The target is a tRNA-dihydrouridine synthase from an uncultured Campylobacter species, or possibly one domain of that enzyme. Its site is mostly helical, and the binder is a nanobody.

Target sequence: EIKTGERASDALKREVVLYHFSQMLSHYGSHGVAIFRKHLHEYSKGRENAASFREQINHVTTESEMTRLIEKFFS

Starting nanobody: EVQLVESGGGLVQPGGSLRLSCAASGYDASDYANGWYRQAPGKGREFVAAIFYNGRANYADSVKGRFTISRDNSKNTVYLQMNSLRAEDTAVYYCAAVNTRNIDDFYWGQGTQVTVSS

Here is the predicted structure of the unmutated complex.
């Protein structure tokens, strides 16, 4: 069964996650990408496809690829 | 108890302007981000704009340059200034709030109707 009700709220949640990521990059520079992985693990708990998402972000080292994955997961 | 109460909707001609308000209560403004969504007949809810406690705002592409989100943290009130309105902006507009420390802590308002029609 498709969980469509939660997807309506995902856009604002995505903005919160991206805002937090931008703060991490501002503080830590490029190191913020790897540091942010643990925060994304927390944000993804209980969500559909979370295990696949967590596996993908564990290998990401760039701001642009992390942003793309966040936008896709919280869409 | 968290409450979000929208107001300011109405009937307006194409090219006109309208300002929506969302009175929020039951939470500390510093802990929440706010947004506006809209839902046209027969469609799902569409994200319109977000604003954070520090005033940073983001917009959907369809409204950039025409809509402005703002917030008054002392009143815990969020606004959406809508300019250059078009028929396709016709929708029920919903205020939303999300706890920036726990994104599952999310609230919707009841909605206010905006109708853009000659």
């Amino acid at each position: 069964e498709i969980k469509t009700g939660e997807r309506a709220s995902d856009a604002l949640k995505r903005e919160v996650v991206l805002y937090h990521f931008s703060q991490m990059l501002s503080h830590y520079g490029s190191h913020g990408v790897a540091i942010f992985r643990k925060h994304l693990h927390e944000y993804s708990k209980g969500r559909e496809n979370a295990a696949s998402f967590r596996e993908q972000i564990n290998h990401v080292t760039t701001e642009s690829e992390m942003t793309r994955l966040i936008e896709k997961f919280f869409s | 108890e968290v409450q979000l109460v929208e107001s300011g909707g109405g009937l307006v001609q194409p090219g006109g302007s309208l300002r929506l308000s969302c009175a929020a209560s039951g939470y500390d403004a510093s802990d929440y981000a706010n947004g506006w969504y809209r839902q046209a007949p027969g469609k799902g809810r569409e994200f319109v704009a977000a604003i954070f406690y520090n005033g940073r705002a983001n917009y959907a592409d369809s409204v950039k340059g025409r809509f402005t989100i703002s917030r008054d943290n002392s009143k815990n009130t969020v606004y959406l200034q809508m300019n250059s309105l078009r028929a396709e902006d016709t929708a029920v507009y919903y205020c939303a709030a999300v706890n920036t420390r726990n994104i599952d802590d999310f609230y919707w308002g009841q909605g206010t109707q905006v109708t853009v029609s000659s």

The site spans the target's helical stretch from Ala8 to Gln23, together with Glu42, Tyr43 and the loop residues Lys45 and Phe74. Numbering runs sequentially along each chain, with no antibody scheme. All structures and binding effects here are computed, not measured. Every replacement is in the nanobody, and each design is made from and compared with the current lead, initially the starting sequence.

What do Ala50 to Asp and Phe106 to Val do to recognition of the target? Predicted recognition suffers greatly, and no reliable pose emerges. In the lead, Ala50 of CDR2 lies against target Glu15, and Phe106 of CDR3 covers target Ser9, Leu12 and Lys13. Aspartate could repel the glutamate, and valine could leave the helix poorly covered, but this pair cannot separate the two effects.

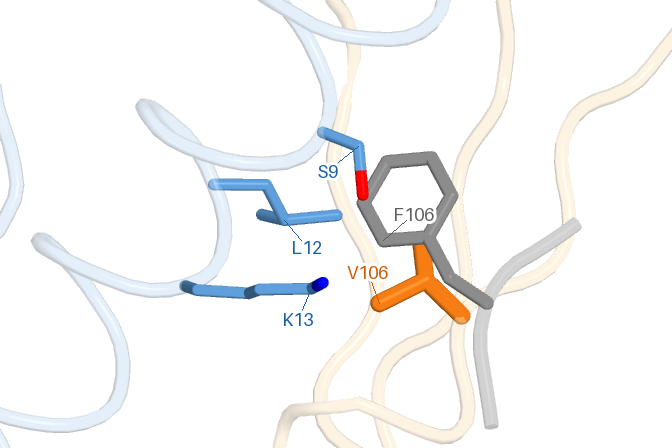
Phe106 to Val near target Ser9, Leu12 and Lys13, with the old side chain gray, the new one orange and target residues blue. Each close-up shows one of several predicted models, with close polar atoms joined by dashes; the text follows the consensus of the predictions, so the two can differ.

Does Ile103 to Leu hurt binding? No, it is predicted to help. This CDR3 isoleucine rests against target Lys13, Val16, Tyr43 and Phe74. Leucine gives up Phe74 but keeps the others and adds a backbone hydrogen bond to Lys13, while the nanobody's framework Phe47 gains contact with target Leu12. Moving the side-chain branch farther from the backbone may let the loop settle more comfortably. This design becomes the current lead.

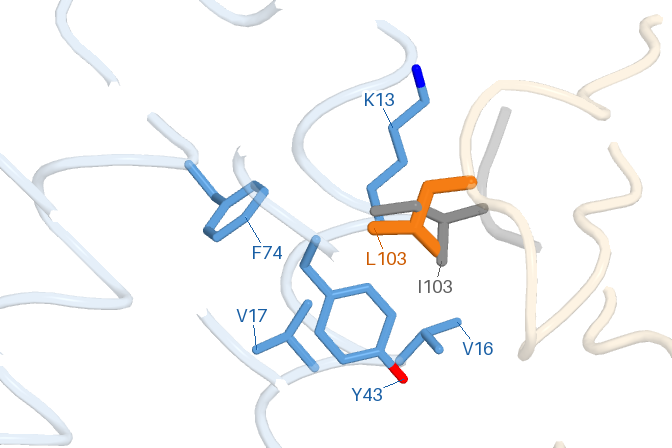
Ile103 to Leu among target Lys13, Val16, Val17, Tyr43 and Phe74.

Is Leu103 to Ser likely to improve, impair or maintain binding? It likely impairs it severely, and the complex can no longer be modelled with confidence. Serine is small and polar, so it probably cannot replace the nonpolar surface that leucine presents to target Val16, Tyr43 and the hydrocarbon stem of Lys13.

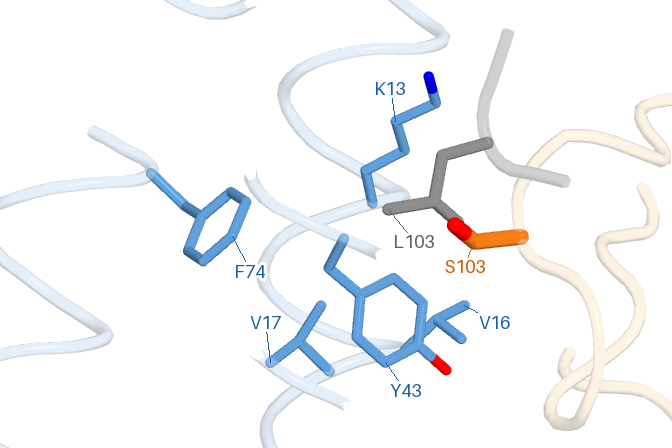
Leu103 to Ser among target Lys13, Val16, Val17, Tyr43 and Phe74.

Would Val98 to Leu help or hurt the interaction? It would hurt a great deal, the prediction says. Valine in CDR3 touches target Leu12, and leucine reaches Lys13 and Val16 as well. Yet other nanobody contacts disappear: Phe47 with target Leu12, Phe106 with target Lys13, and the backbone hydrogen bond between Thr100 and target Tyr43. The longer side chain seems to gain its contacts by crowding its neighbours.

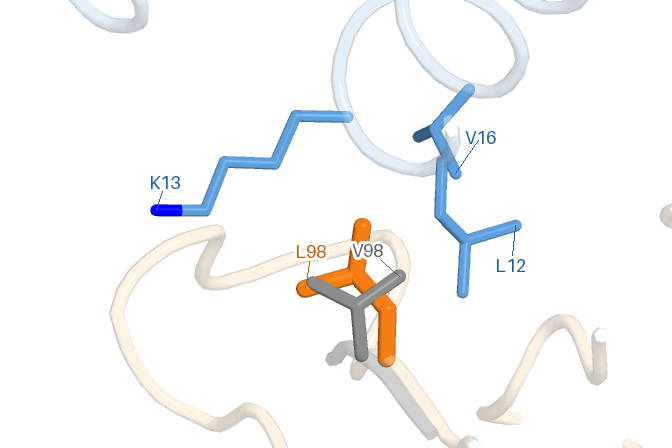
Val98 to Leu beside target Leu12, Lys13 and Val16.

How do Phe106 to Lys and Tyr107 to Asn affect recognition? Computed recognition falls sharply, with no dependable pose. In the lead, Tyr107 of CDR3 has no lasting contact with the target, whereas Phe106 lies across target Ser9, Leu12 and Lys13. Putting a positive charge beside Leu12 and Lys13 is the more obvious suspect, although Tyr107 might also support the loop's shape.

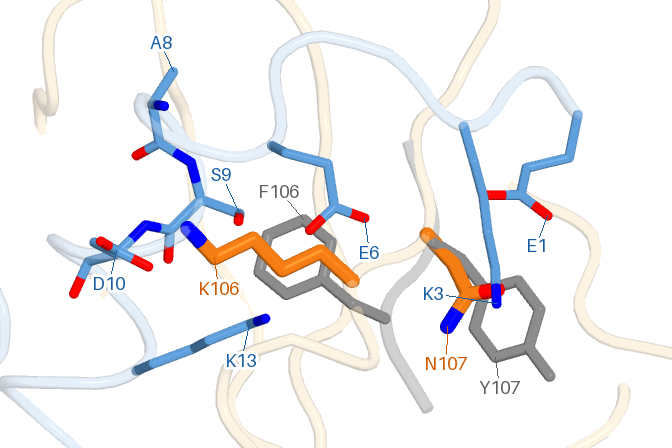
Phe106 to Lys and Tyr107 to Asn, laid onto the earlier design's pose, near target residues including Glu6, Ser9, Asp10 and Lys13.

Do Asn34 to Ile and Leu103 to Ala hurt binding? Yes, predicted binding is far worse, and the nanobody finds no convincing position. Asn34 of CDR1 only grazes target Leu12, while Leu103 fits against target Lys13, Val16 and Tyr43. Alanine, like serine, is probably too short to do that job, though the isoleucine may share the blame.

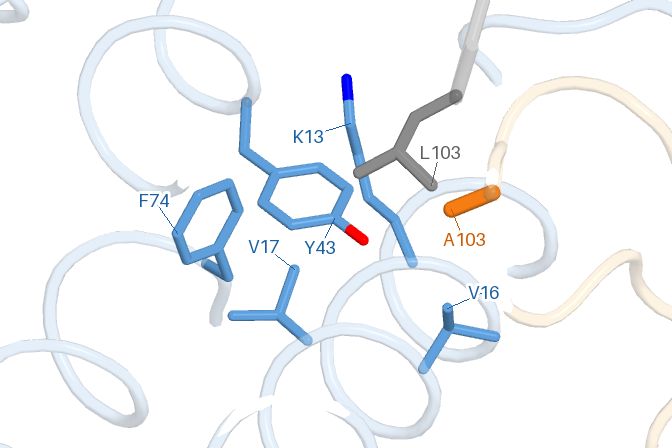
Leu103 to Ala among target Lys13, Val16, Val17, Tyr43 and Phe74.

Should Phe52 to Tyr with Asp104 to Ser improve, impair or maintain binding? The pair likely impairs it. Phe52 of CDR2 lies over target Glu15, Val16 and Tyr19. Tyrosine stays against Val16 and Tyr19 and forms hydrogen bonds to the backbone of Glu15 and Val16. Asp104 of CDR3, which forms a salt bridge with target Lys13 in the starting design, only brushes it in the current lead, and serine makes no stable contact.

Elsewhere, the nanobody's Arg45 gains target Ala8, but its Ala50 loses Glu15 and its Thr100 loses the bond to Tyr43. Accommodating the tyrosine hydroxyl may disturb the fit, although neither replacement is tested alone.

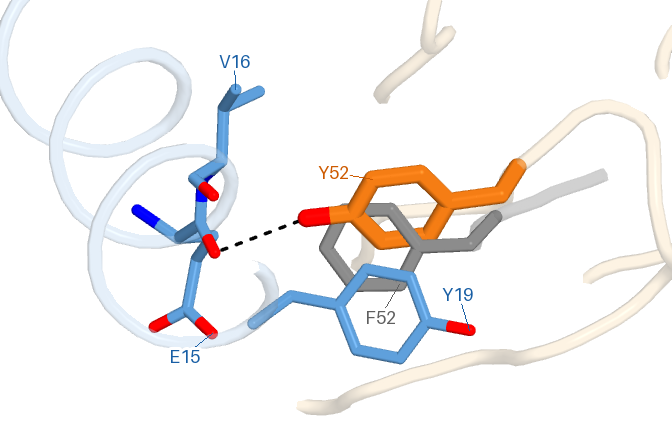
Phe52 to Tyr beside target Glu15, Val16 and Tyr19.

Would Phe106 to Trp help or hurt? It is expected to hurt badly, and the model offers no trustworthy pose. Tryptophan is aromatic too, but its double ring is presumably too bulky for the space phenylalanine occupies against target Ser9, Leu12 and Lys13.

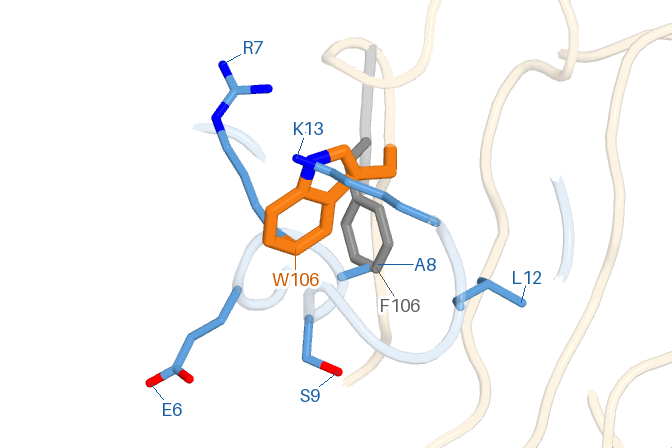
Phe106 to Trp near target Glu6, Arg7, Ala8, Ser9, Leu12 and Lys13.

What is the effect of Phe106 to Leu on recognition? Modelled recognition suffers heavily. Leucine keeps target Ser9 but no longer reaches Leu12 or Lys13. The nanobody's Phe47 also loses target Leu12 and Glu15, and Leu103 loses its backbone bond to Lys13. New contacts from its Tyr37, Arg45 and Asn54 do not compensate. Taken with the tryptophan result, this suggests that position 106 needs phenylalanine's size and flat shape as well as its hydrophobicity.

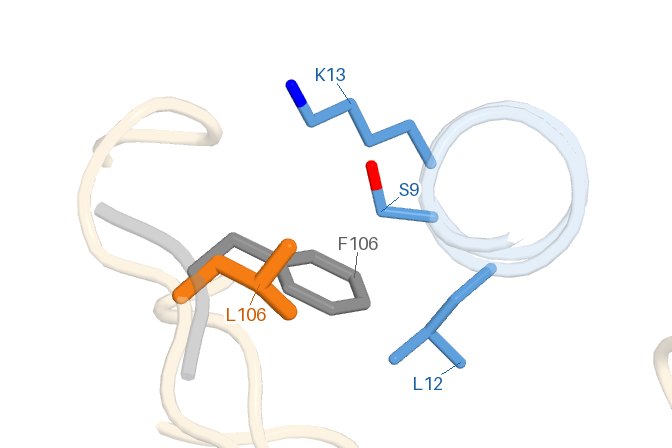
Phe106 to Leu beside target Ser9, Leu12 and Lys13.

Do Leu103 to Ile and Phe106 to Val hurt binding? Yes, the predicted loss is large, and the pose becomes uncertain. Both positions normally press on target Lys13, with Leu103 also meeting Val16 and Tyr43, and Phe106 meeting Ser9 and Leu12. Isoleucine supports a bound pose in the starting design, so the short valine is the likelier main cause.

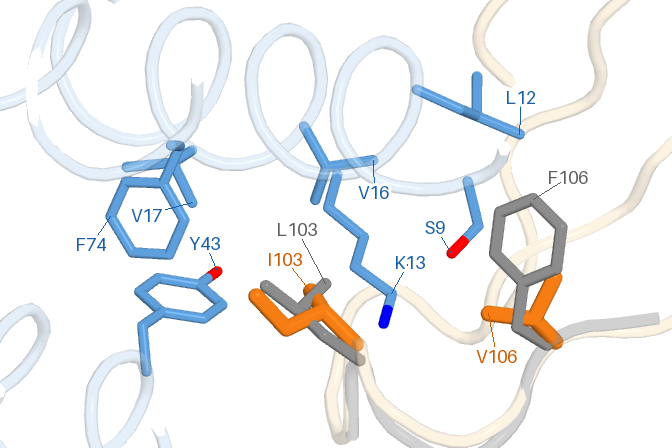
Leu103 to Ile and Phe106 to Val near target Ser9, Leu12, Lys13, Val16, Tyr43 and Phe74.

Are Phe52 to Ile and Thr100 to Ile likely to improve, impair or maintain binding? They likely impair it. Ile52 keeps target Val16 and Tyr19 but loses Glu15. In CDR3, Ile100 preserves both threonine's contact with target Val16 and its backbone bond to Tyr43. The nanobody's Phe47 loses target Leu12 and Glu15, while its Arg45 gains Ala8. The contacts point toward the missing ring at position 52, without proving it responsible.

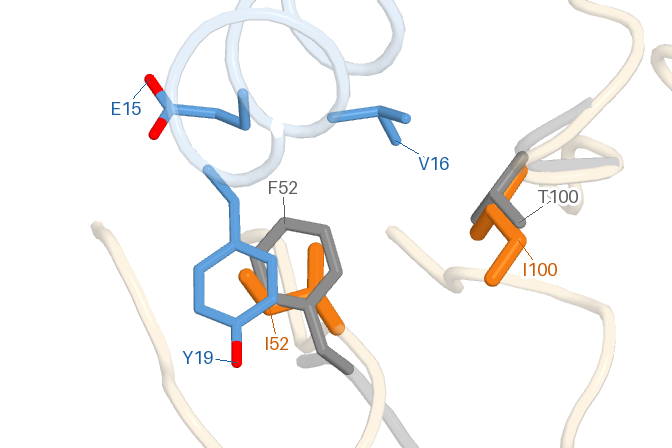
Phe52 to Ile and Thr100 to Ile near target Glu15, Val16 and Tyr19.

Would Asn54 to Asp and Asn58 to Thr help or hurt? Together these CDR2 replacements are predicted to help. Asp54 retains asparagine's hydrogen bond to target Tyr19 and now also lies against that residue. Thr58 keeps the hydrogen bond to target Glu15 but gives up the packing. A carboxylate is a good acceptor for a tyrosine hydroxyl, and threonine can donate to glutamate, so either could contribute. Both join Leu103 in the current lead.

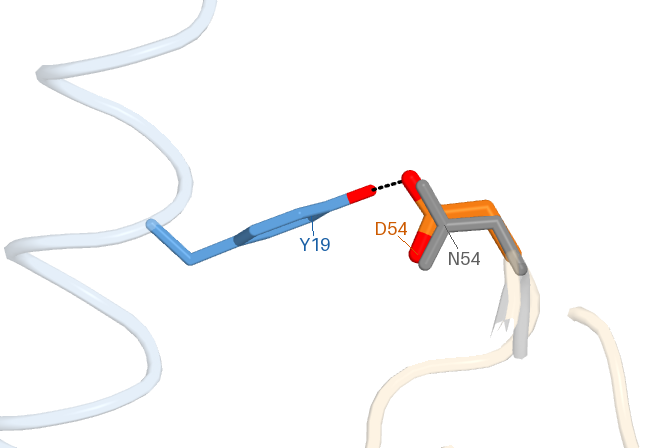
Asn54 to Asp beside target Tyr19.

How is recognition affected by Val98 to Thr and Phe106 to Leu? It is computed to be much poorer. Thr98 still touches target Leu12, as valine does, but Leu106 again keeps only Ser9 and lets go of Leu12 and Lys13. The nanobody's Phe47 loses Leu12 too. Leu106 causes a large drop by itself in an earlier design, so little can be concluded about threonine.

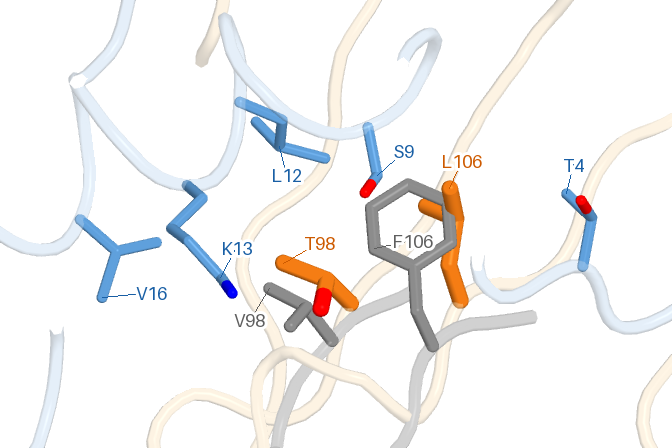
Val98 to Thr and Phe106 to Leu near target Thr4, Ser9, Leu12, Lys13 and Val16.

Do Arg56 to Gly and Asp104 to Leu hurt binding? No, predicted binding improves. Arg56 of CDR2 rests on target Tyr19 and forms a hydrogen bond to Ser22, whereas glycine hardly meets Tyr19. Position 104 trades a faint contact with target Lys13 for an equally faint one with target Lys45. Meanwhile, the nanobody's Asp54 gains a hydrogen bond to target Gln23, and its Ala50 loosens from Glu15.

Removing arginine may free Asp54 to reach Gln23, but the contacts explain this gain only partly, and neither replacement can take sole credit. Both are carried into the current lead.

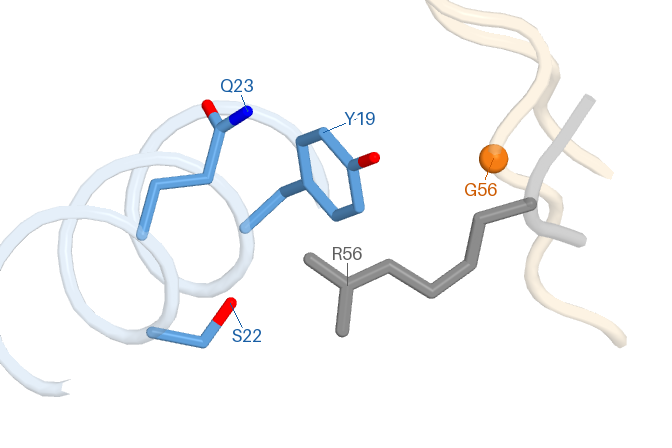
Arg56 to Gly near target Tyr19, Ser22 and Gln23.

Will Val98 to Ser with Leu103 to Met improve, impair or maintain binding? It likely impairs it greatly. In the current lead, Val98 touches target Leu12 and Lys13, and Leu103 also reaches target Phe74. Serine keeps only Leu12. Methionine keeps Lys13, Val16, Tyr43 and the backbone bond, but loses Phe74. The nanobody shifts, pulling its framework Tyr37 off target Ala8 and Phe47 off target Ala11. A smaller polar residue and a more flexible one may together hold CDR3 less firmly.

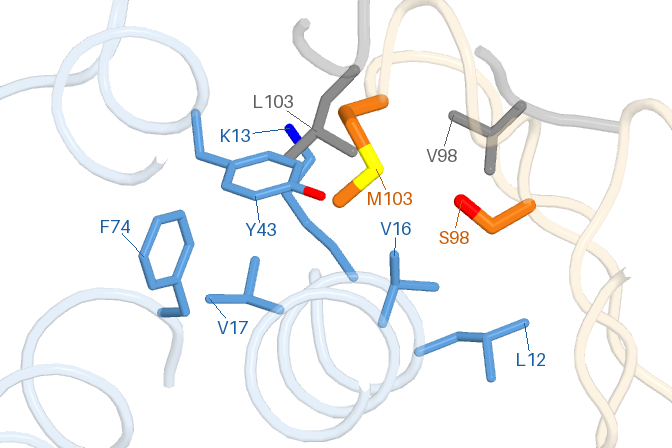
Val98 to Ser and Leu103 to Met near target Leu12, Lys13, Val16, Tyr43 and Phe74.

Would Thr100 to Ile help or hurt on its own? Neither, really: predicted binding stays about level, and the lead keeps threonine. Both side chains touch target Val16, and the bond to target Tyr43 survives, as suits a bond made through the backbone. The nanobody's Tyr37 adds a hydrogen bond to the backbone of target Ser9, with no clear benefit. This tolerance strengthens the suspicion that Ile52 accounts for the loss in the earlier pairing.

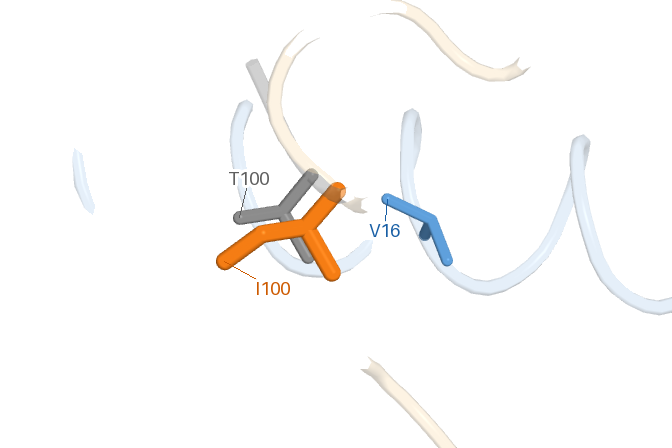
Thr100 to Ile beside target Val16.

What do Ala50 to Ser and Phe52 to Gly mean for recognition? Predicted recognition suffers. Serine, like alanine, only skims target Leu12 and Glu15, but glycine abandons the ring's contacts with Glu15, Val16 and Tyr19. The nanobody's Phe47 loses target Leu12 and Glu15, and its Asp54 no longer lies against Tyr19. Gains by its Tyr37 at Ser9 and Thr58 at Glu15 do not make up the difference. The absent ring is the probable cause, though it is not isolated here.

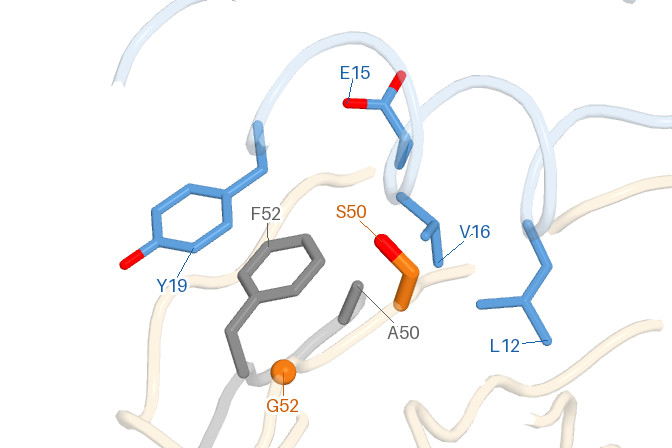
Ala50 to Ser and Phe52 to Gly near target Leu12, Glu15, Val16 and Tyr19.

The best design overall combines Asn54 to Asp, Arg56 to Gly, Asn58 to Thr, Ile103 to Leu and Asp104 to Leu. It is predicted to bind far better than the starting nanobody, and its interface is modelled with confidence.

Final nanobody: EVQLVESGGGLVQPGGSLRLSCAASGYDASDYANGWYRQAPGKGREFVAAIFYDGGATYADSVKGRFTISRDNSKNTVYLQMNSLRAEDTAVYYCAAVNTRNLLDFYWGQGTQVTVSS

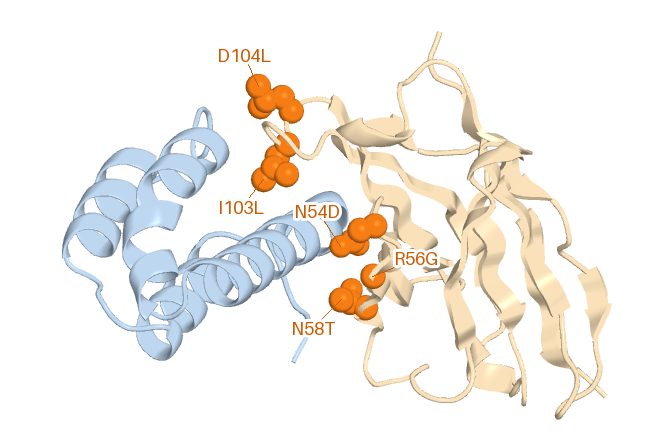
The final complex, with the target pale blue, the nanobody pale orange and side chains that differ from the start as orange spheres.

The predictions favor closely fitted nonpolar side chains along the target helix. In CDR3, that means phenylalanine at 106 over target Ser9 and Leu12, a compact valine at 98 against Leu12 and Lys13, and leucine at 103 against Lys13, Val16, Tyr43 and Phe74. Position 100 accepts threonine or isoleucine. The framework's Tyr37, Phe47 and Trp108, never varied here, cover the target from Ala8 to Glu15.

In CDR2, the predictions favor phenylalanine at 52 across target Glu15, Val16 and Tyr19, with polar partners nearby: Asp54 for Tyr19 and Gln23, and Thr58 for Glu15. Gly56 and Leu104 are favored as a pair, though neither makes much contact. The changes to avoid are enlarging Val98, shrinking Leu103, and exchanging Phe106 or, on less direct evidence, Phe52. Extra contacts at one position seem to be worth little when they loosen the fit around it.